# Reading a minibinder interface on a ChlD-like protein

The target is a magnesium chelatase subunit ChlD-like protein from Burkholderiaceae, possibly a single domain of it: MRGQTLRAEHLRFVREAPRGGVLHCFVLDCSASMLAGERLALAKGMLIAWFDHASAARAEAALVCFGGSRADVRFGPAVPRWWNERWLRPVGGGGGTPLAVGVRRAARLLEHRARRKPAQQRWLWILTDGRTSDEPARPRDVDQIVLVDFERGAIRLGRCASLADAWGARYVAAEALIG

The starting design is a helical minibinder of 77 residues: NERTELYNKVLKEYKKAKKDFKGSKKAKKIESAFKKLLERVKNAKSIYELEDVAIILLVLIYMLPGLKKQFEEEKKN

The two are predicted to dock like this:
């Protein structure tokens, strides 16, 4: 993949992964606000590119989608072979505190993986626009957490940045980079 | 070493994006984002800071395909 997709050799943390390999667990906010317009296109593009990278690097990926009051594991943990468009379908259900549900589902997945593959490096990526009011607990069986913030607009709540600070996690303002 | 490798990667992706988005409404913002990353690589004082740049670079370049498709549609007019 020429220059359009980062390769392991371009990133120190990927290139120097432990001998047990790497798992990238993605938690995607599939709420109505996230599934609208450009945000979905951006989040989808990121996931496709990551899954291509994971496939080429023989790294594992997992995808957890949350919305309403539920979370679904849409893929993995496994080395991906192809992208499935049905993975990004909405998660039904009413309102509530969906971020905590998604995070808890990912935490269970990460905990199970940590027991079976303790040498595997585990990354958690959370893709959300920060509209949730809940404050989930930080998952424990993870080496790195990145919150990717899709909040847009002139007046921002900043909840993703606050959560990242509370967790000691890394933060990226995706919409601010290009908005 | 890690700093030089990351700098060259950011620069390579910057040059590519600059060509791809010439004339786009978002060109200035995209270029600014890459310039900030180049500066952060130069000024990084730890591996952690370099890793931050690498993570931001990944997010940025993975967002670009969708934006490029949108820009190509605009050029048809």
């Amino acid at each position: 993949m020429r220059g359009q997709t980062l390769r392991a050799e371009h990133l120190r943390f990927v290139r120097e992964a432990p001998r047990g390999g790497v798992l990238h667990c993605f938690v995607l906010d599939c709420s109505a606000s996230m599934l609208a317009g450009e945000r979905l296109a951006l989040a989808k593009g990121m996931l496709i590119a990551w899954f291509d990278h994971a496939s080429a690097a023989r790294a594992e990926a997992a995808l957890v989608c949350f919305g309403g009051s539920r979370a679904d594991v849409r893929f993995g943990p496994a080395v991906p072979r192809w992208w499935n468009e049905r993975w990004l379908r909405p998660v039904g259900g009413g309102g509530g505190t969906p971020l905590a549900v998604g995070v808890r589902r990912a935490a269970r997945l990460l905990e199970h993986r940590a027991r079976r593959k303790p040498a595997q490096q585990r990354w958690l990526w959370i893709l959300t626009d920060g509209r949730t009011s809940d404050e989930p607990a930080r998952p424990r069986d993870v080496d790195q957490i990145v919150l990717v913030d899709f909040e847009r607009g002139a007046i921002r709540l900043g909840r993703c940045a606050s959560l990242a600070d509370a967790w000691g996690a890394r933060y990226v303002a995706a919409e601010a980079l290009i908005g | 070493n890690e700093r030089t490798e990351l700098y060259n990667k950011v620069l390579k992706e910057y040059k590519k994006a600059k060509k791809d988005f010439k004339g786009s409404k978002k060109a200035k913002k995209i270029e600014s984002a890459f310039k900030k990353l180049l500066e952060r690589v130069k000024n990084a004082k730890s591996i952690y800071e370099l890793e931050d740049v690498a993570i931001i670079l990944l997010v940025l370049i993975y967002m670009l395909p969708g934006l490029k498709k949108q820009f190509e549609e605009e050029k048809k007019n």

All effects on binding described here, like the structures themselves, come from computer prediction and not from experiment.

The site combines target helices bearing L42, M46, A49, W50, L177 and I178 with strands bearing W123, W125, V146, V148 and V172. The target's R170 adds a positive charge beside this largely nonpolar surface. Binder helix 3 lies along the site, helix 2 touches the target's C-terminal end, and helix 1 meets its N-terminal segment. Each step modifies the current lead, meaning the best design so far, and is compared with it.

## Step 1: L6R and L58V

Changing the binder's L6 to arginine and L58 to valine is predicted to impair binding severely. In the current lead, binder L6 in helix 1 has no consistent target partner, while L58 in helix 3 rests against target L11 and W50. The variant cannot be placed reliably on the target. Valine may be too short, or arginine may disturb the binder's own packing, but the pair cannot be separated. Both are discarded.

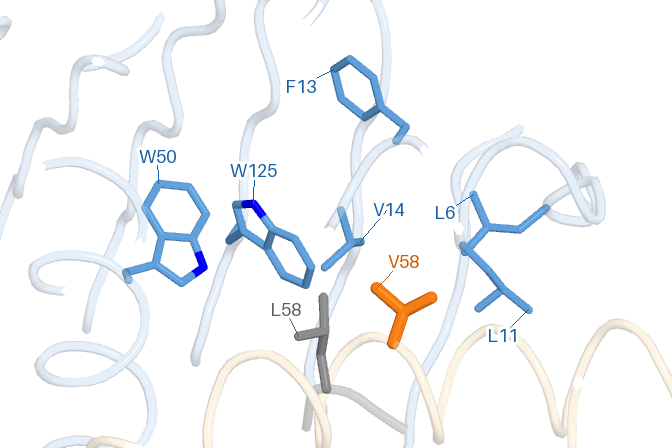
Binder change L58V near target L11, W50 and W125, with the old side chain gray, the new one orange and target residues blue. Each close-up shows one of several predicted models, with close polar atoms joined by dashes; only those that persist from model to model count as bonds in the text.

## Step 2: A33K

Computed binding goes down with A33K, in binder helix 2. The alanine only grazes target L177, whereas lysine lies against it and hydrogen-bonds to the backbone of target A176. The binder shifts, however: its V59 gains L177, but its K29 loses that residue and its I56 loses target V172. The new bond apparently does not repay the rearrangement, so alanine stays.

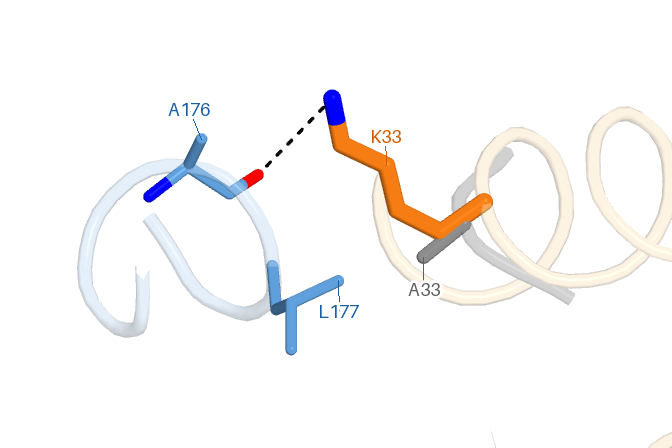
Binder change A33K beside target A176 and L177.

## Step 3: I55Q

I55Q is predicted to be very harmful. This isoleucine in binder helix 3 nestles among target F13, W123, W125, V146 and R170, and with glutamine no trustworthy binding arrangement emerges. A polar amide is probably costly to bury among so many nonpolar groups. The current lead keeps I55.

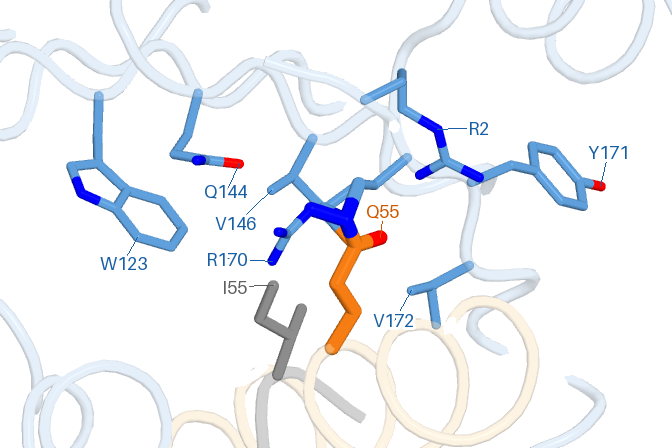
Binder change I55Q with target W123, V146, R170 and V172.

## Step 4: Y48F

The Y48F variant is inferior by the score and is set aside. Both rings, early in binder helix 3, lie against target R170, and the backbone hydrogen bond to that arginine survives. The binder moves, picking up target L6, H10 and G179 while losing contacts with target L11, V172 and L177. The local contacts do not explain why the hydroxyl matters.

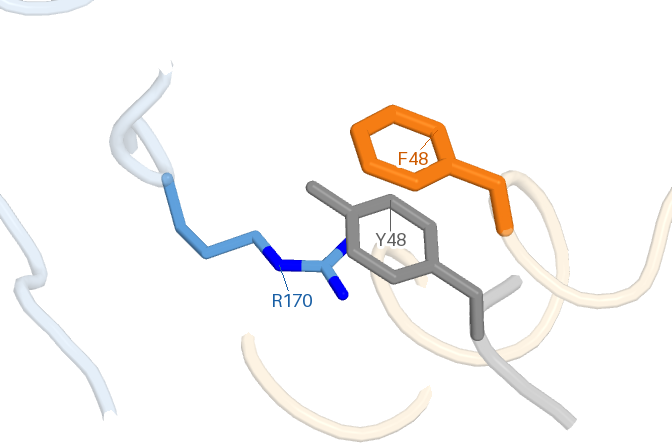
Binder change Y48F next to target R170.

## Step 5: I47D and I55M

Together, I47D and I55M in binder helix 3 are predicted to impair binding. I47 only brushes target R12, and aspartate finds no lasting partner. Methionine at 55 retains target W123 and R170 but gives up F13, W125 and V146, and binder L58 loses target L11. A flexible, unbranched chain may fit this patch less snugly, although the aspartate could also contribute. Neither change is kept.

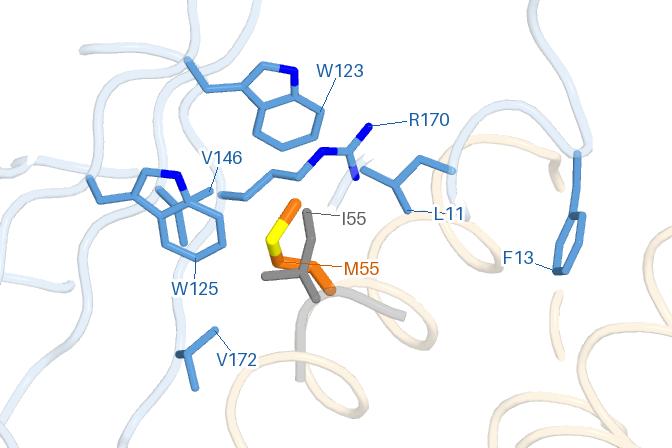
Binder change I55M among target F13, W123, W125, V146 and R170.

## Step 6: K9E and Y62F

With K9E and Y62F, computed binding goes up, and the variant becomes the current lead. In binder helix 1, K9 touches target L6 and H10, while the glutamate has no regular contact at this stage. In helix 3, phenylalanine keeps the tyrosine's contacts with target M46, A49 and W50 and adds H53 as the binder resettles. A ring without a hydroxyl may suit this mostly nonpolar surface, and glutamate may suit the arginine-rich target. The gain belongs to the pair.

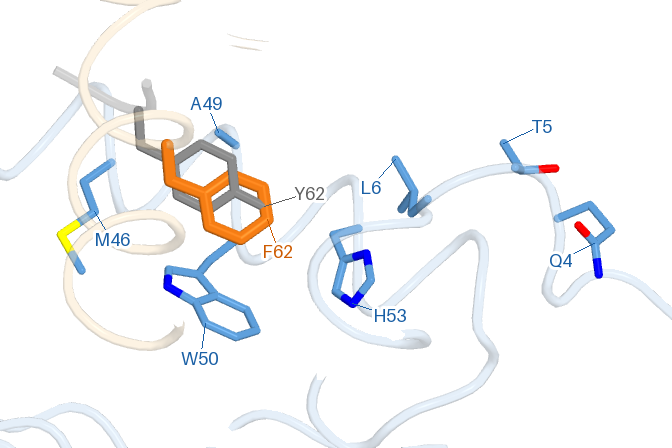
Binder change Y62F against target M46, A49, W50 and H53.

## Step 7: E9R

Reversing the charge in binder helix 1 with E9R is predicted to be harmless, but no help. Glutamate has no fixed partner, and arginine merely skims target V14 and R15. Charge at this peripheral position seems to matter little, and E9 remains.

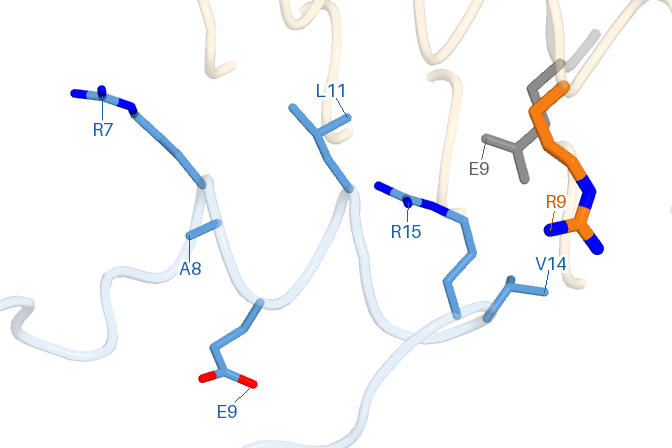
Binder change E9R near target V14 and R15.

## Step 8: E2Q and E51L

The variant carrying E2Q and E51L is far inferior by the score. Two salt bridges disappear: binder E2 in helix 1 with target R15, and binder E51 in helix 3 with target R170. Glutamine instead touches target A8 and L11, and leucine lies on target L6 and R170. Binder Y48 also loses both its packing and its backbone bond to R170. New nonpolar contacts seem a poor exchange for this polar network, though either change could be responsible. Both are dropped.

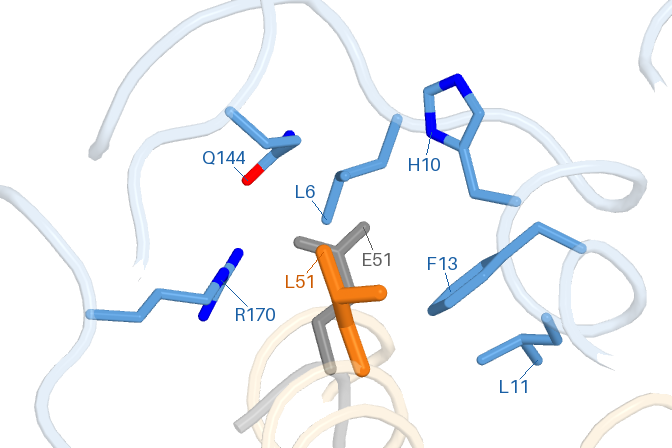
Binder change E51L with target L6, L11 and R170.

## Step 9: F62V

F62V, in binder helix 3, is predicted to be harmful. Valine still reaches target M46, A49 and W50 and picks up L6, but it loses H53. The lists of partners look similar, yet a small branched side chain probably covers them less fully than a broad ring. Phenylalanine is retained.

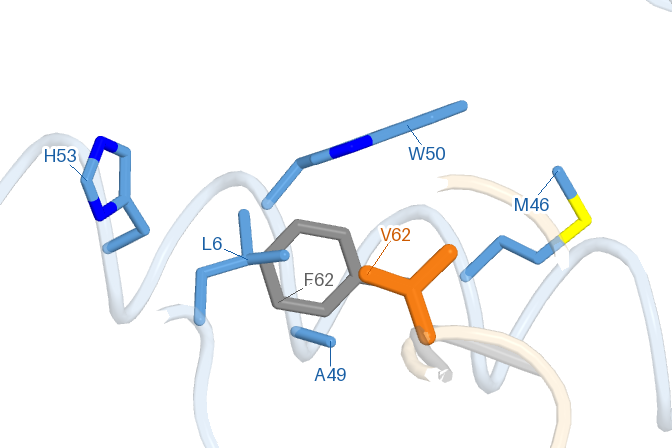
Binder change F62V near target L6, M46, A49, W50 and H53.

## Step 10: G66Y

G66Y is predicted to improve binding and is carried forward in the current lead. Glycine, late in binder helix 3, makes only glancing contact with target G45. Tyrosine lays its ring on target A41 and L42 and hydrogen-bonds to E38. Binder F62 loses target M46 and binder L67 loses target L42, but covering unused surface with a ring that also finds a polar partner apparently outweighs these losses.

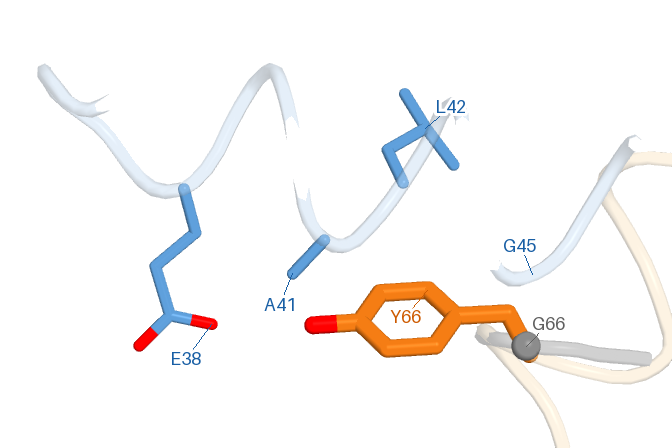
Binder change G66Y with target E38, A41, L42 and G45.

## Step 11: E13Q

Computed binding hardly moves with E13Q in binder helix 1. Glutamate has no sustained target contact, and glutamine just grazes target L6. In a shifted pose, binder I61 gains target L6, while binder E5 loses its salt bridge to target R12 and binder V59 loses target M46. With no net benefit, E13 stays.

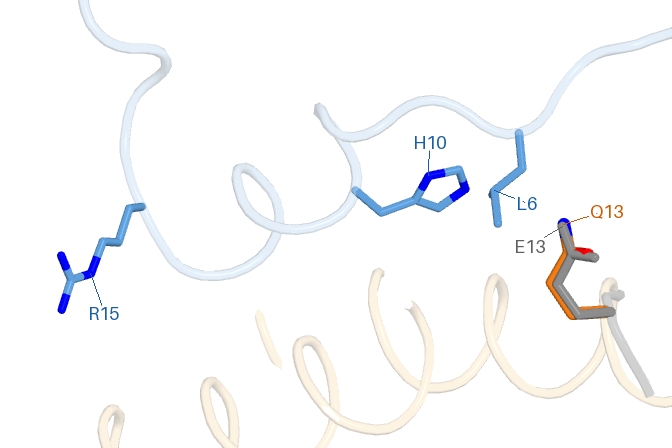
Binder change E13Q near target L6, H10 and R15.

## Step 12: M63I

M63I is predicted to be roughly neutral and is not adopted. Methionine in binder helix 3 spans target L42, M46, A174, L177 and I178, whereas isoleucine reaches only M46 and I178. The binder repositions, gaining contacts with target R7 and A176, losing the salt bridge to target R12, and bringing its K26 near the like-charged target R152. This pocket seems to tolerate a shorter hydrophobic residue.

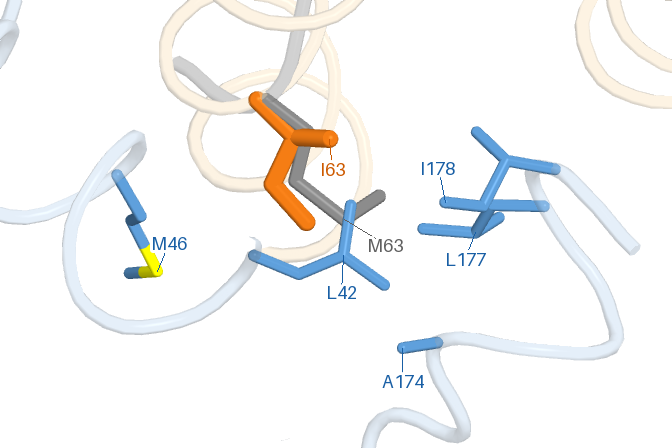
Binder change M63I among target L42, M46, A174, L177 and I178.

## Step 13: E51Y

By the score, E51Y is inferior, so glutamate stays. In the current lead, binder E51 forms a salt bridge with target R170, hydrogen-bonds to the backbone of target R7, and touches target L6 and L11. Tyrosine packs against target L6, W123, Q144 and R170 but makes neither polar link. Binder Y48 loses its backbone bond to R170, as in step 8, and binder I56 and M63 lose target V172 and M46, respectively. A bulky ring seems to unsettle the seating of helix 3.

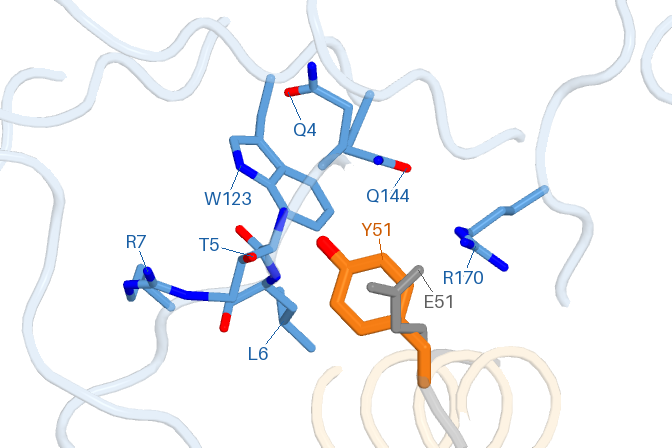
Binder change E51Y with target L6, R7, W123, Q144 and R170.

## Step 14: E5L

E5L leaves computed binding about where it was. The glutamate in binder helix 1 pairs with target R12, while leucine only brushes target F13. As the pose adjusts, binder E51 gains a salt bridge to target R15 and a contact with target V14, perhaps in compensation. The bridge to R12 looks dispensable, but the current lead is unchanged.

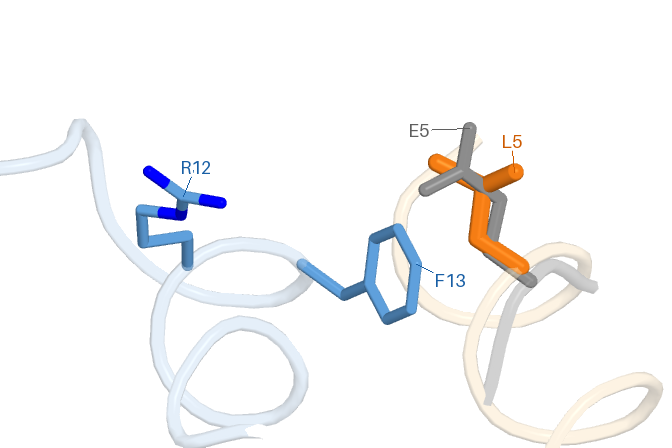
Binder change E5L beside target R12 and F13.

## Step 15: I47M and E51D

I47M and E51D, both in binder helix 3, are together predicted to be harmless, without earning a place in the current lead. Neither residue at 47 holds on to the target. The shorter aspartate at 51 gives up target L6, R7 and L11 but preserves the salt bridge to R170, and binder V59 loses target M46. This suggests that R170 is the partner that counts most for position 51.

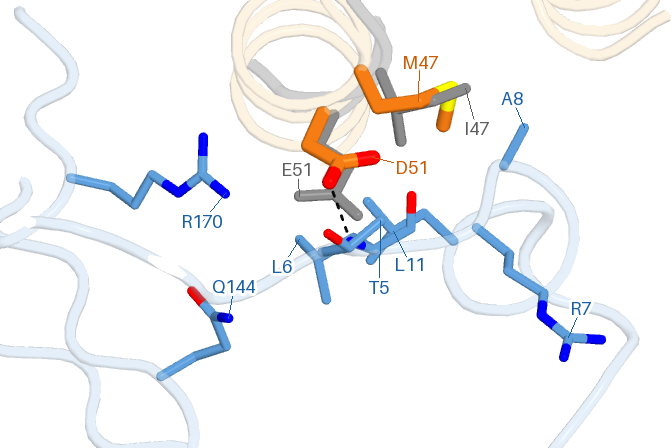
Binder changes E51D and I47M with target L6, R7, L11 and R170.

## Step 16: A54M and I55L

Computed binding goes down when A54M is combined with I55L in binder helix 3. Alanine touches target L11, and the longer methionine touches target L6 instead. Leucine at 55 keeps target W123, V146 and R170 but misses W125, as methionine did in step 5. Isoleucine's particular branching may fit best here, although both comparisons include a second change. A54 and I55 are kept.

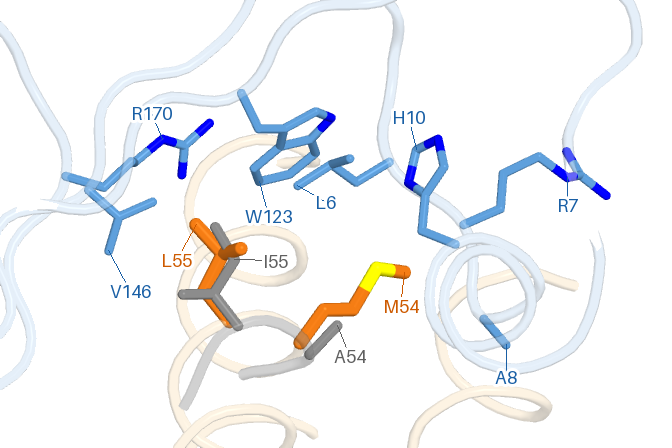
Binder changes I55L and A54M with target L6, W123, V146 and R170.

## Step 17: E13Y and E51Q

The design with E13Y and E51Q is about level with the current lead by the score and does not replace it. Binder position 13 stays clear of the target with either residue. Glutamine at binder position 51 loses target L6, R7 and L11, but it lies against R170 and replaces the salt bridge with a hydrogen bond. Taken with the leucine, tyrosine and aspartate variants, this implies that a modestly sized polar partner for R170 can suffice even without a charge.

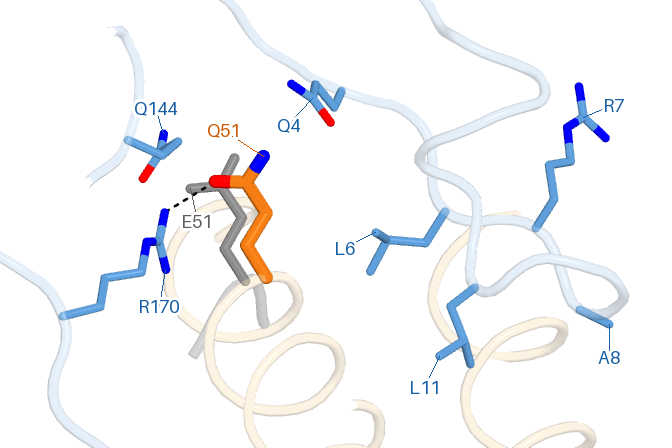
Binder change E51Q with target L6, R7, L11 and R170.

## Step 18: D52V and Y66W

D52V with Y66W, both in binder helix 3, is predicted to impair binding greatly. Valine touches target R170 but cannot reproduce the aspartate's salt bridge. Tryptophan sits on target G45, abandoning the tyrosine's bond to E38 and its packing on A41 and L42. The binder shifts and gains contacts with target W50, W125 and A169, but its K26 and K29 release target I178 and its E5 loses target R12. Either substitution, or both, could drive the decline, and neither is kept.

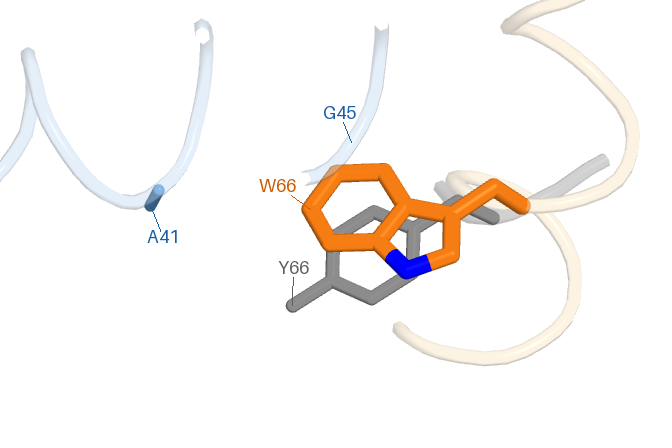
Binder change Y66W near target A41 and G45, with the old binder laid onto the new pose.

## What the predictions favor

The best design overall comes from step 10 and carries K9E, Y62F and G66Y. It is far superior to the start by the score, and its interface is predicted with confidence. In this model, binder E9 also forms a salt bridge with target R15.

Its sequence is: NERTELYNEVLKEYKKAKKDFKGSKKAKKIESAFKKLLERVKNAKSIYELEDVAIILLVLIFMLPYLKKQFEEEKKN

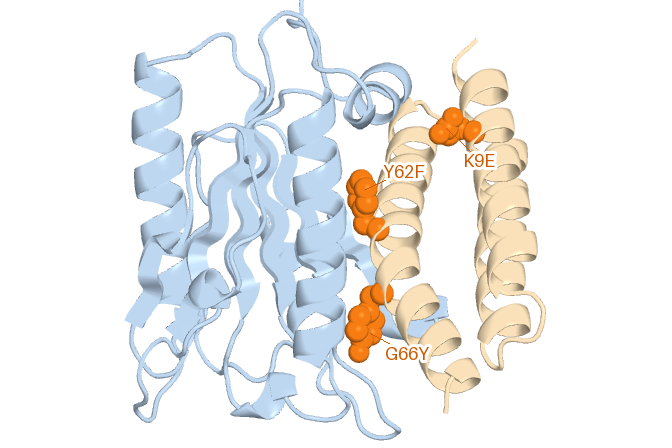
The final complex, with the target pale blue, the binder pale orange and side chains that differ from the start as orange spheres.

The predictions favor a binder whose helix 3 presents a closely fitted nonpolar face. That means isoleucine at binder position 55 for target W123, W125 and V146, phenylalanine at 62 for target A49, W50 and H53, and tyrosine at 66 to cover target A41 and L42 while bonding to E38. Position 63 accepts methionine or isoleucine. Binder I56, L58 and V59 complete the face, though none is varied alone.

Around target R170, the predictions favor tyrosine at binder position 48 and glutamate, aspartate or glutamine at 51, with D52 supplying a salt bridge. Binder positions 5, 9 and 13 in helix 1 appear forgiving.

The choices to avoid are a polar residue at binder position 55, a small one at 62, a bulky or nonpolar one at 51, and lysine at 33. Added contacts deserve caution whenever they come at the expense of the central packing or the hydrogen bonds to target R170.